The target is the sigma 54-interacting transcriptional regulator from Klebsiella pneumoniae.

Target sequence: IIGQSPAILDVIKKAKLCAHHELPIHILGDTGTGKELFAQSIHHYSARGHSPFIAINCAAIPESILESELFGYADGAFTSARKGGKPGVFEMAMNGTVFIDEISEAPLSVQVKLLRVLQEKQFSRLGGDTLITVDFRLITASNKD

Starting minibinder sequence: MSAKYRFYLLLRALYRDAKKRKKRGEDPELADEVMELAKRNYDELKAAGEIDDFPEPKGLDDDN

The predicted pose of the binder on its target:
């Protein structure tokens, strides 16, 4: 974050406090309120700040591919699946941070899998049965309640 | 506000959105599953005493 106004300094202070913990963080705010910038600041000040930061906007990605983009797919998961499968965002962000904007726009099936991942600390690629241990920090965002 | 409170906000947002979708007849089985999973995670926070300092109102449902 660039700038030194009182409002910007307050945002930086809040980001540093959030960065101290590894638990998932949910950001509430209207469109255009700097949610991604705030998420990037949390990542920057965290222990994971030198590792990947990967952002996904659930409203910007077609619903038909969102699940495979997040979780990846195993070899042979579907007809045109890449040989050897493909890692998803949650694998590519290992040791880093994933920011999911507009999480309520995700299909309910994706929300179910996300909640199970948060509870169980592991997941599998689509069509696979190999368990992958979660090693990323999750930051999510939605509009105000 | 703690990181635990921010996690609760996620659970609450997902629970309430699923409830709205269910009222509209959208995928009611999946909506129930989202609500149940959110409640499980919230109940773990509650059992651990983590919600004691949360601002009111607490809970996942907007009628609570």
């Amino acid at each position: 974050i660039i700038g030194q106004s009182p409002a910007i300094l307050d945002v930086i202070k809040k980001a540093k406090l959030c960065a101290h913990h590894e638990l998932p963080i949910h950001i509430l705010g209207d469109t255009g309120t700097g949610k991604e910038l705030f998420a990037q600041s949390i990542h920057h000040y965290s222990a994971r700040g030198h590792s990947p930061f990967i952002a996904i906007n659930c409203a910007a990605i077609p619903e038909s591919i969102l699940e495979s983009e997040l979780f990846g797919y195993a070899d042979g998961a579907f007809t045109s699946a890449r040989k050897g499968g493909k890692p998803g965002v949650f694998e590519m962000a290992m040791n880093g941070t994933v920011f999911i904007d507009e999480i309520s726009e995700a299909p309910l099936s994706v929300q179910v899998k996300l909640l199970r991942v948060l509870q169980e600390k592991q997941f599998s690629r689509l069509g696979g049965d190999t368990l992958i241990t979660v090693d990323f920090r999750l930051i999510t965002a939605s509009n105000k309640d | 506000m703690s990181a635990k409170y921010r996690f609760y906000l996620l659970l609450r947002a997902l629970y309430r959105d699923a409830k709205k979708r269910k009222k509209r007849g959208e995928d009611p089985e999946l909506a129930d599953e989202v609500m149940e999973l959110a409640k499980r995670n919230y109940d773990e926070l509650k059992a651990a005493g983590e919600i004691d300092d949360f601002p009111e109102p607490k809970g996942l449902d907007d009628d609570n």

All structures and binding changes here come from a model's predictions of the interface, not from measurements.

So here's the deal with the L10I design: it is predicted to bind far worse than the starting sequence, which remains the working design. Leu10, on the binder's first helix, rests against target strand residues His26 and Thr140. With isoleucine, the model cannot place the binder reliably, which suggests that shape matters here as well as hydrophobicity.

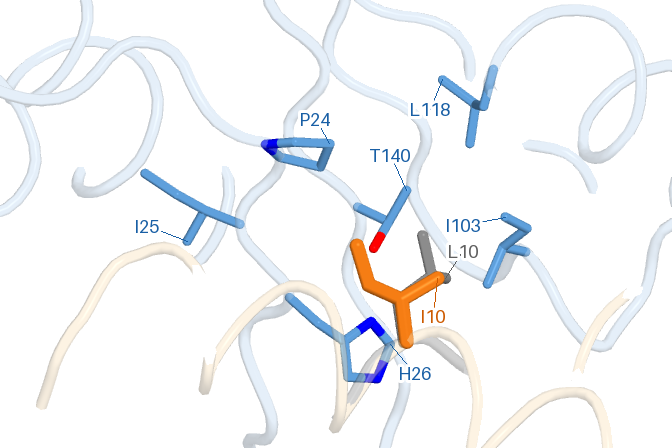
L10I near target His26 and Thr140, with the old side chain in gray, the new one in orange and target residues in blue. Here and below, any dashes link polar atoms that lie close in one sampled model; only those that persist from model to model count as bonds in the text.

Should the binder carry R21L, its predicted affinity falls sharply. Arg21, on the first helix, hydrogen bonds to the target backbone at Ser104 and Ala106 and lies against target Leu108. Leucine's side chain cannot make those bonds, which may be why no convincing complex emerges.

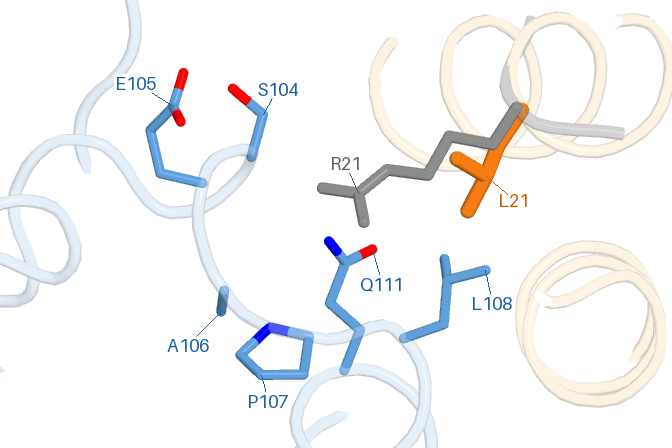
R21L laid onto the earlier design's pose, near target Ser104, Ala106 and Leu108.

In this binder, L14T reduces predicted binding. Leu14 reaches from the first helix to target Ile103, Gln111 and Leu115, whereas the shorter threonine only grazes the latter two. Binder Asp17 gains a hydrogen bond to target Gln111, apparently too little to replace the lost packing.

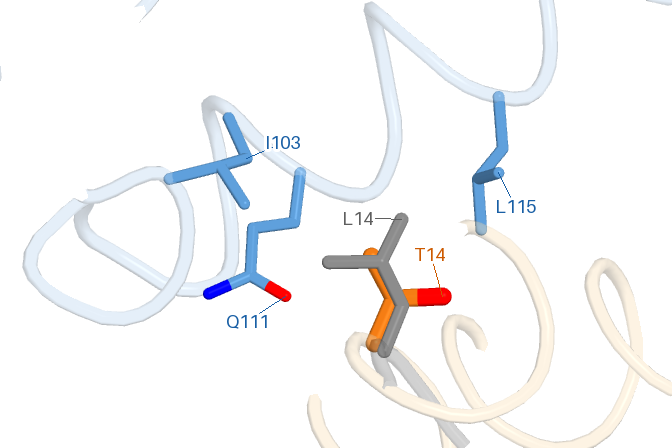
L14T beside target Ile103, Gln111 and Leu115.

The D17K design is expected to bind about as strongly as the working design. Lysine keeps this first-helix position against target Ser104 and adds a salt bridge to target Glu105, while binder Leu14 also reaches Ser104. Salt bridges often gain little once the cost of shedding water is paid, which could apply here. The mutation is not kept.

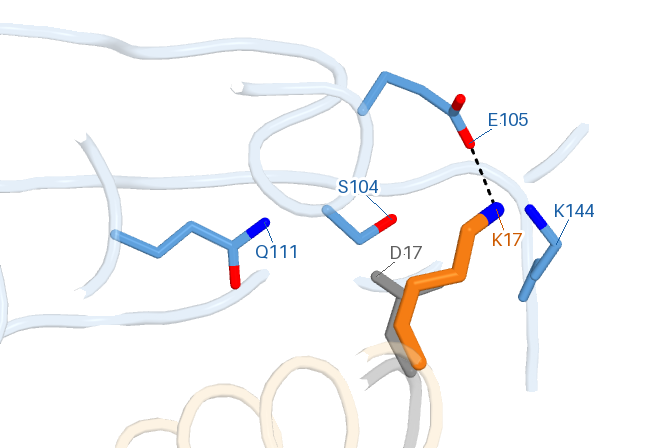
D17K with target Ser104, Glu105 and Gln111.

Grafting F7I onto the working design loosens its modelled grip on the target. Both side chains reach from the first helix to target Pro24, so the contacts alone don't explain the drop. Aromatic rings stack well on proline, and isoleucine may be a poor substitute for that flat face.

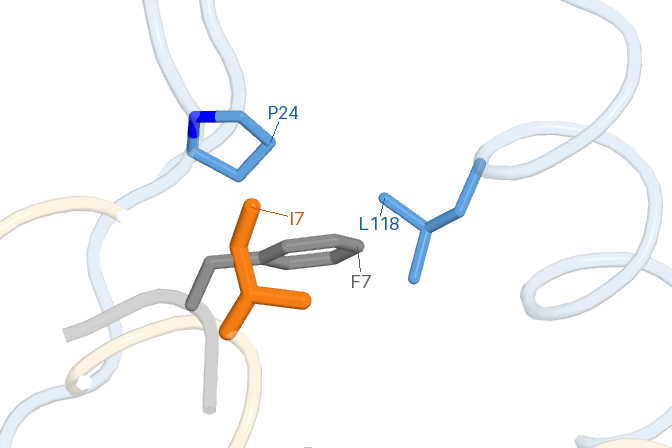
F7I next to target Pro24 and Leu118.

Honestly, the L10K/L11E mutant looks like a big step backward in the prediction. Binder Leu10 loses its defined seat on target His26 and Thr140, and neighboring Leu11 its glancing contact with target Leu115, as the model finds no dependable binding mode. Burying charge is a plausible problem, though the two mutations can't be separated.

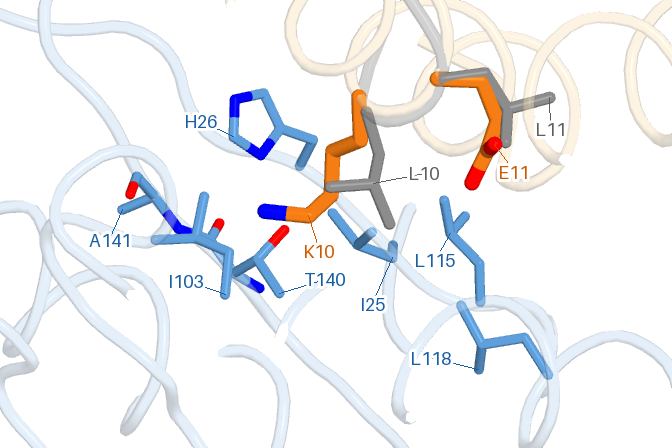
L10K/L11E laid onto the earlier design's pose, near target His26, Leu115 and Thr140.

Here's the deal with F7Y/N41M: it is predicted to bind better, and it becomes the working design. Tyrosine keeps an aromatic ring on target Pro24. On the binder's second helix, Asn41 only skims target Leu115 and Gln119, while methionine settles against Leu115, a sensible nonpolar match. Binder Asp17 also gains a hydrogen bond to target Gln111, although binder Ala3 and Val34 lose target Leu23 and Leu108, respectively. Either mutation, or both, could account for the gain.

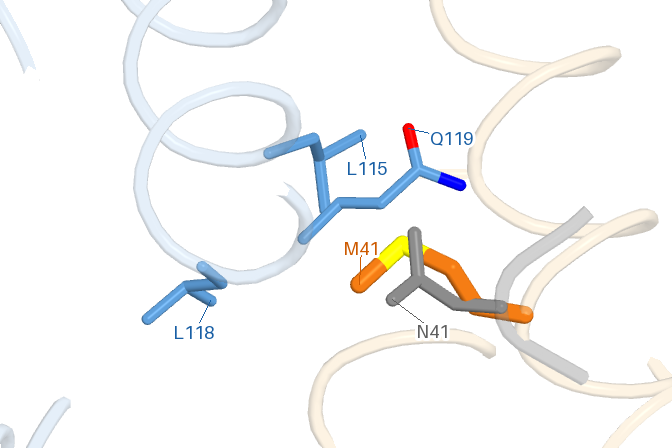
N41M with target Leu115, Leu118 and Gln119.

Should the binder carry R6A/L14Q, its computed affinity drops steeply. On the first helix, Ala6 retains Arg6's contact with target Ile25 and its main-chain hydrogen bond with target His26, but loses the side-chain bond to that backbone. Gln14 hydrogen bonds to target Gln111 and still meets Leu115, yet gives up Ile103. Both losses may matter, despite a new contact between binder Met41 and target Gln119.

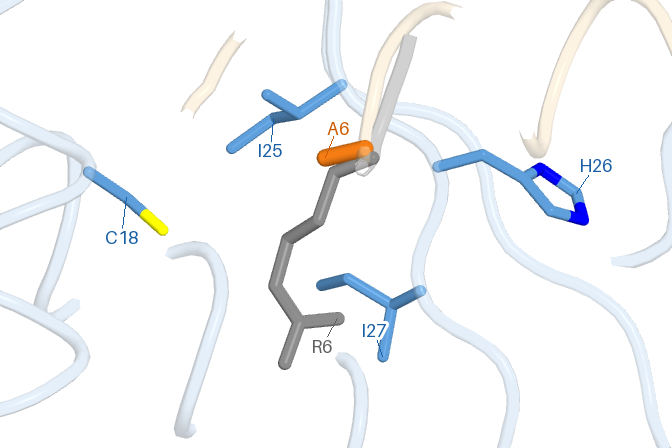
R6A beside target Ile25, His26 and Ile27.

In this binder, R16K weakens predicted binding. Arg16, on the first helix, hardly reaches target Asp145, while lysine forms a salt bridge with it. That sounds favorable, so the contacts leave this result unexplained.

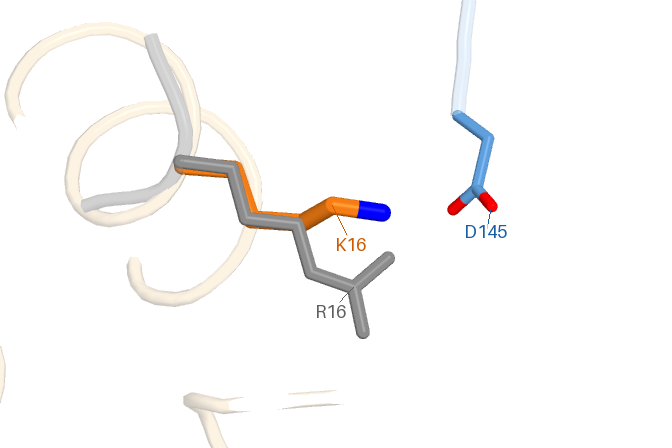
R16K and target Asp145.

The L10Y/A38L design is expected to bind much less strongly. Tyr10 keeps target His26 and Thr140 and adds Ile103 and Ser142, and Leu38 on the second helix firms up alanine's faint contact with target Leu115. However, binder Arg6 comes off target Ile25, and binder Leu9 off target His26 and Leu28. The added bulk may be levering the first helix away from the strands.

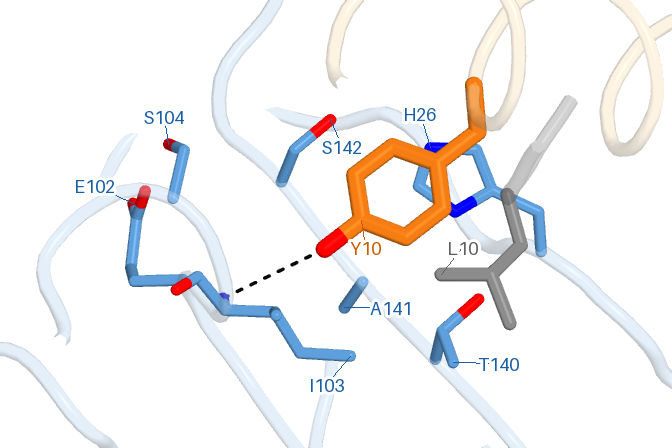
L10Y among target His26, Ile103, Thr140 and Ser142.

Putting L10I/L14K into the working design greatly loosens its predicted grip. The binder's leucines normally cover target His26, Thr140, Ile103, Gln111 and Leu115, and without them the model settles on no trustworthy arrangement. L10I alone does similar damage to the starting design, so the lysine's share is unknown.

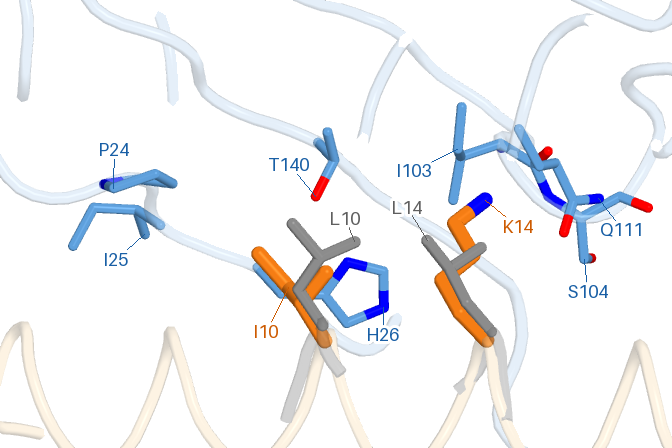
L10I/L14K laid onto the earlier design's pose, near target His26, Ile103 and Gln111.

Honestly, the L30S mutant looks like an improvement in the model, and it is carried forward. Leu30, on the second helix, touches target Leu108 and Ser109, whereas serine keeps only Leu108. Meanwhile, binder Arg40 hydrogen bonds to target Gln119 and binder Met41 leans against it, as binder Asp17 lets go of target Ser104 and Gln111. A smaller side chain perhaps lets the second helix sit better along the target's helix.

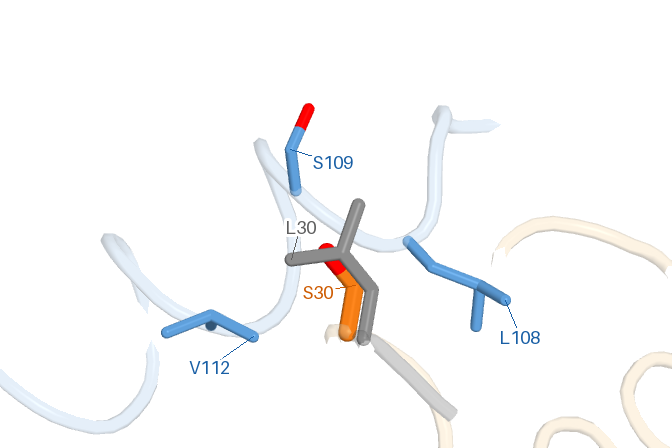
L30S with target Leu108, Ser109 and Val112.

The deal with L9H/V34I is that predicted binding gets far worse. His9 on the first helix keeps little of leucine's contact with target His26. On the second helix, Ile34 adds target Leu108 and Leu115 to valine's Gln111 and Val112, but binder Leu37 loses target Val112 and binder Arg40 loses its bond to target Gln119. Weaker packing at position 9, crowding at 34, or both could be responsible.

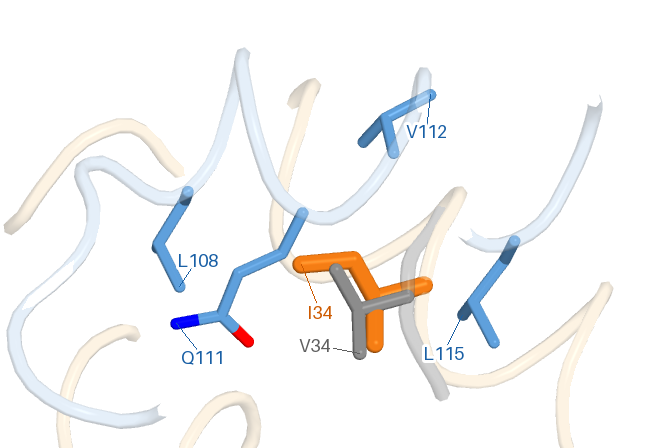
V34I among target Leu108, Gln111, Val112 and Leu115.

Should the binder carry R6Q/R12L, its affinity is predicted to fall a long way. Gln6 stays against target Ile25, as arginine does. Farther along the first helix, Arg12's salt bridge to target Asp145 disappears, and leucine finds no lasting partner. Losing that charge pair may contribute, but neither mutation is tested alone.

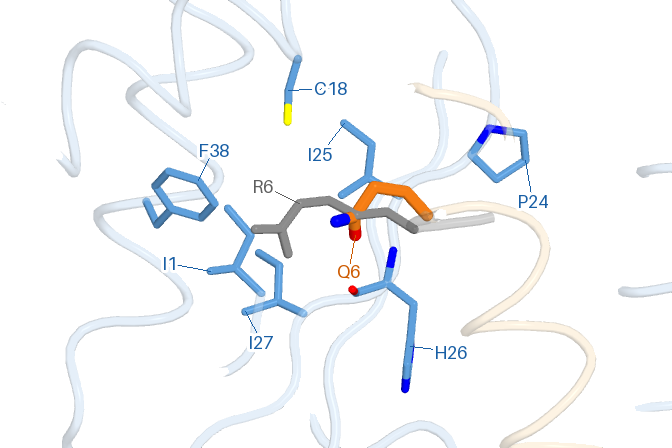
R6Q near target Ile25, His26 and Phe38.

In this binder, A13T/A48K boosts predicted binding, and both mutations join the working design. Thr13 on the first helix sits against target His26 just as alanine does, while position 48 on the second helix has no consistent target contact either way. Binder Arg6 gains target Phe38, and binder Arg40 loses its hydrogen bond to target Gln119. Threonine may fill the space better, but an indirect effect of Lys48 is also possible.

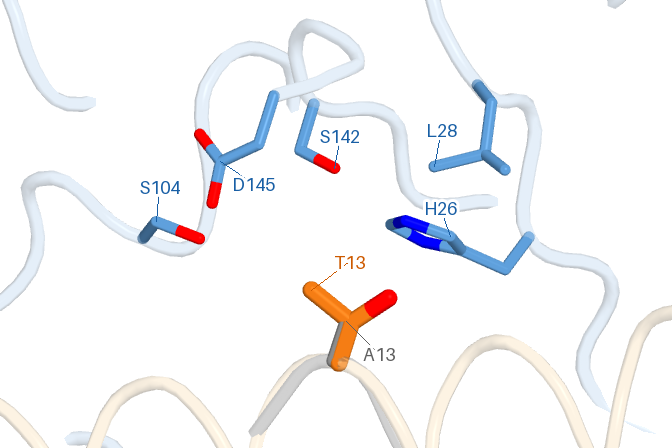
A13T beside target His26, Leu28 and Ser142.

The D17N/R40Q design probably binds about as strongly, going by the model, and is not adopted. Asn17 turns a marginal contact with target Ser104 into a closer one, and Gln40 hydrogen bonds to target Gln119, which Arg40 now only brushes. These polar contacts seem to add little overall.

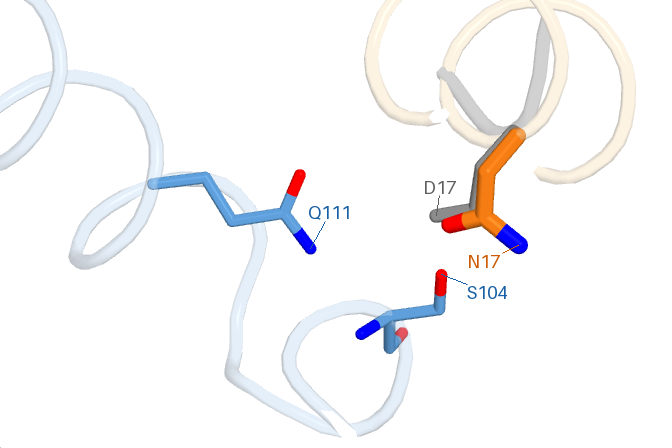
D17N with target Ser104 and Gln111.

Grafting R6T/L10F onto the working design weakens its computed hold. Thr6 keeps target Ile25 but loses arginine's contact with Phe38 and its hydrogen bonds to the His26 backbone. Phe10 retains target His26 and Thr140 and extends to Leu115, Leu118 and Leu138. That wider reach may fail to offset the losses at position 6, or the ring may itself fit poorly.

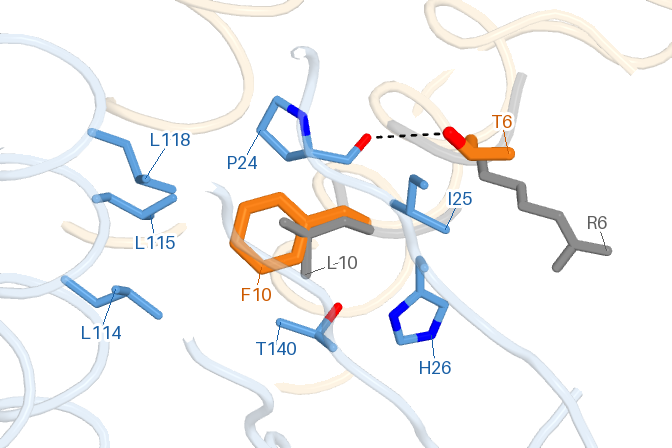
R6T/L10F near target Ile25, His26, Leu118 and Thr140.

Honestly, the A18G mutant looks like a wash in the prediction, so alanine stays. Either residue at this first-helix position makes only fleeting contact with target Leu108, so the methyl group presumably contributes little to the interface.

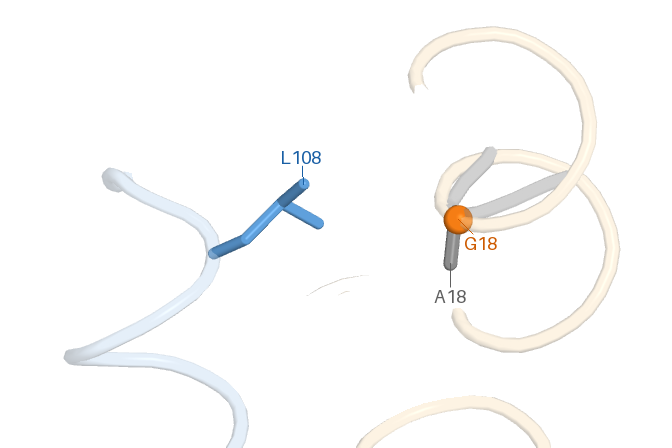
A18G and target Leu108.

So here's the deal with D17N/A38T: predicted binding is about the same, and the working design is unchanged. Asn17 again sits closer against target Ser104. Thr38 engages target Leu115 more fully than alanine does, and binder Val34 reaches it too. The extra contacts bring no clear benefit.

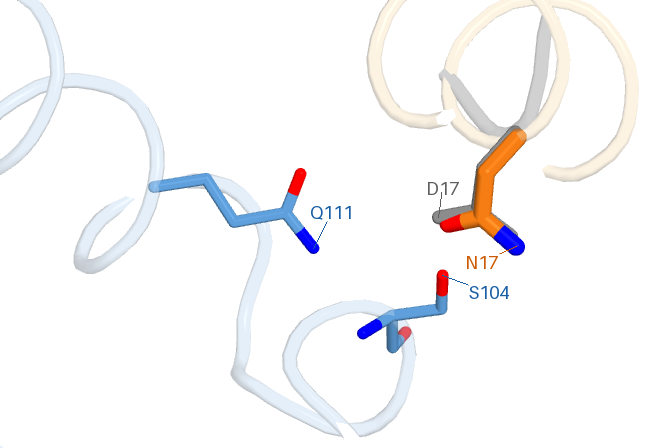
D17N, from the D17N/A38T design, beside target Ser104 and Gln111.

The best design overall carries F7Y/A13T/L30S/N41M/A48K. It is predicted to bind far better than the start, and its interface is modelled with confidence.

Final sequence: MSAKYRYYLLLRTLYRDAKKRKKRGEDPESADEVMELAKRMYDELKAKGEIDDFPEPKGLDDDN

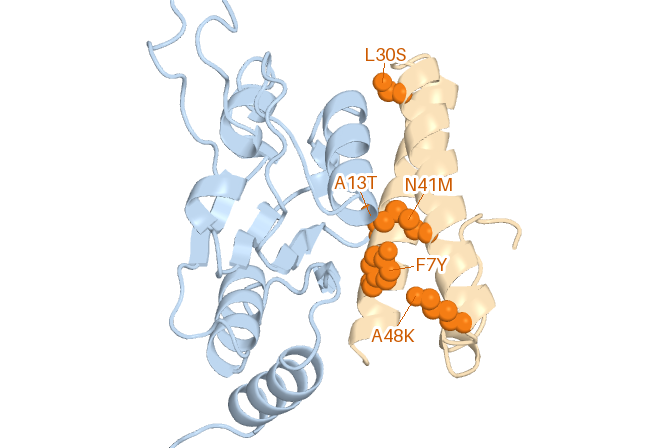
The whole final complex, with the target in pale blue, the binder in pale orange and side chains that differ from the start as orange spheres.

Against this target, the predictions favor a first helix that fits closely over the strands around target His26 and Thr140 and continues toward Ile103. Leucine is preferred at binder positions 10 and 14, as every design replacing either fares worse. Around them, the model favors an aromatic ring at position 7 against target Pro24, and Arg21 bonding to the target backbone at Ser104 and Ala106. Binder Arg6, which bonds to the backbone of target His26, and Leu9, which lies against that residue, also look worth keeping, although they are only changed alongside other positions.

On the second helix, the favored design covers target Val112, Leu115 and Leu118 with nonpolar Val34, Leu37 and Met41, pairs Glu33 with target Arg116, and has a small serine at position 30. Tyr7 with Met41, and Thr13 with Lys48, are supported only as pairs. Binder positions 17, 18 and 40 appear tolerant of the mutations tried.

The predictions argue against shortening Leu14, putting isoleucine at position 10 or removing Arg21's hydrogen bonds, and the paired mutations suggest caution with charge or extra bulk in the middle of the interface. They also give no reason to chase contacts for their own sake, since neither new salt bridge, from binder position 16 or 17, improves predicted binding.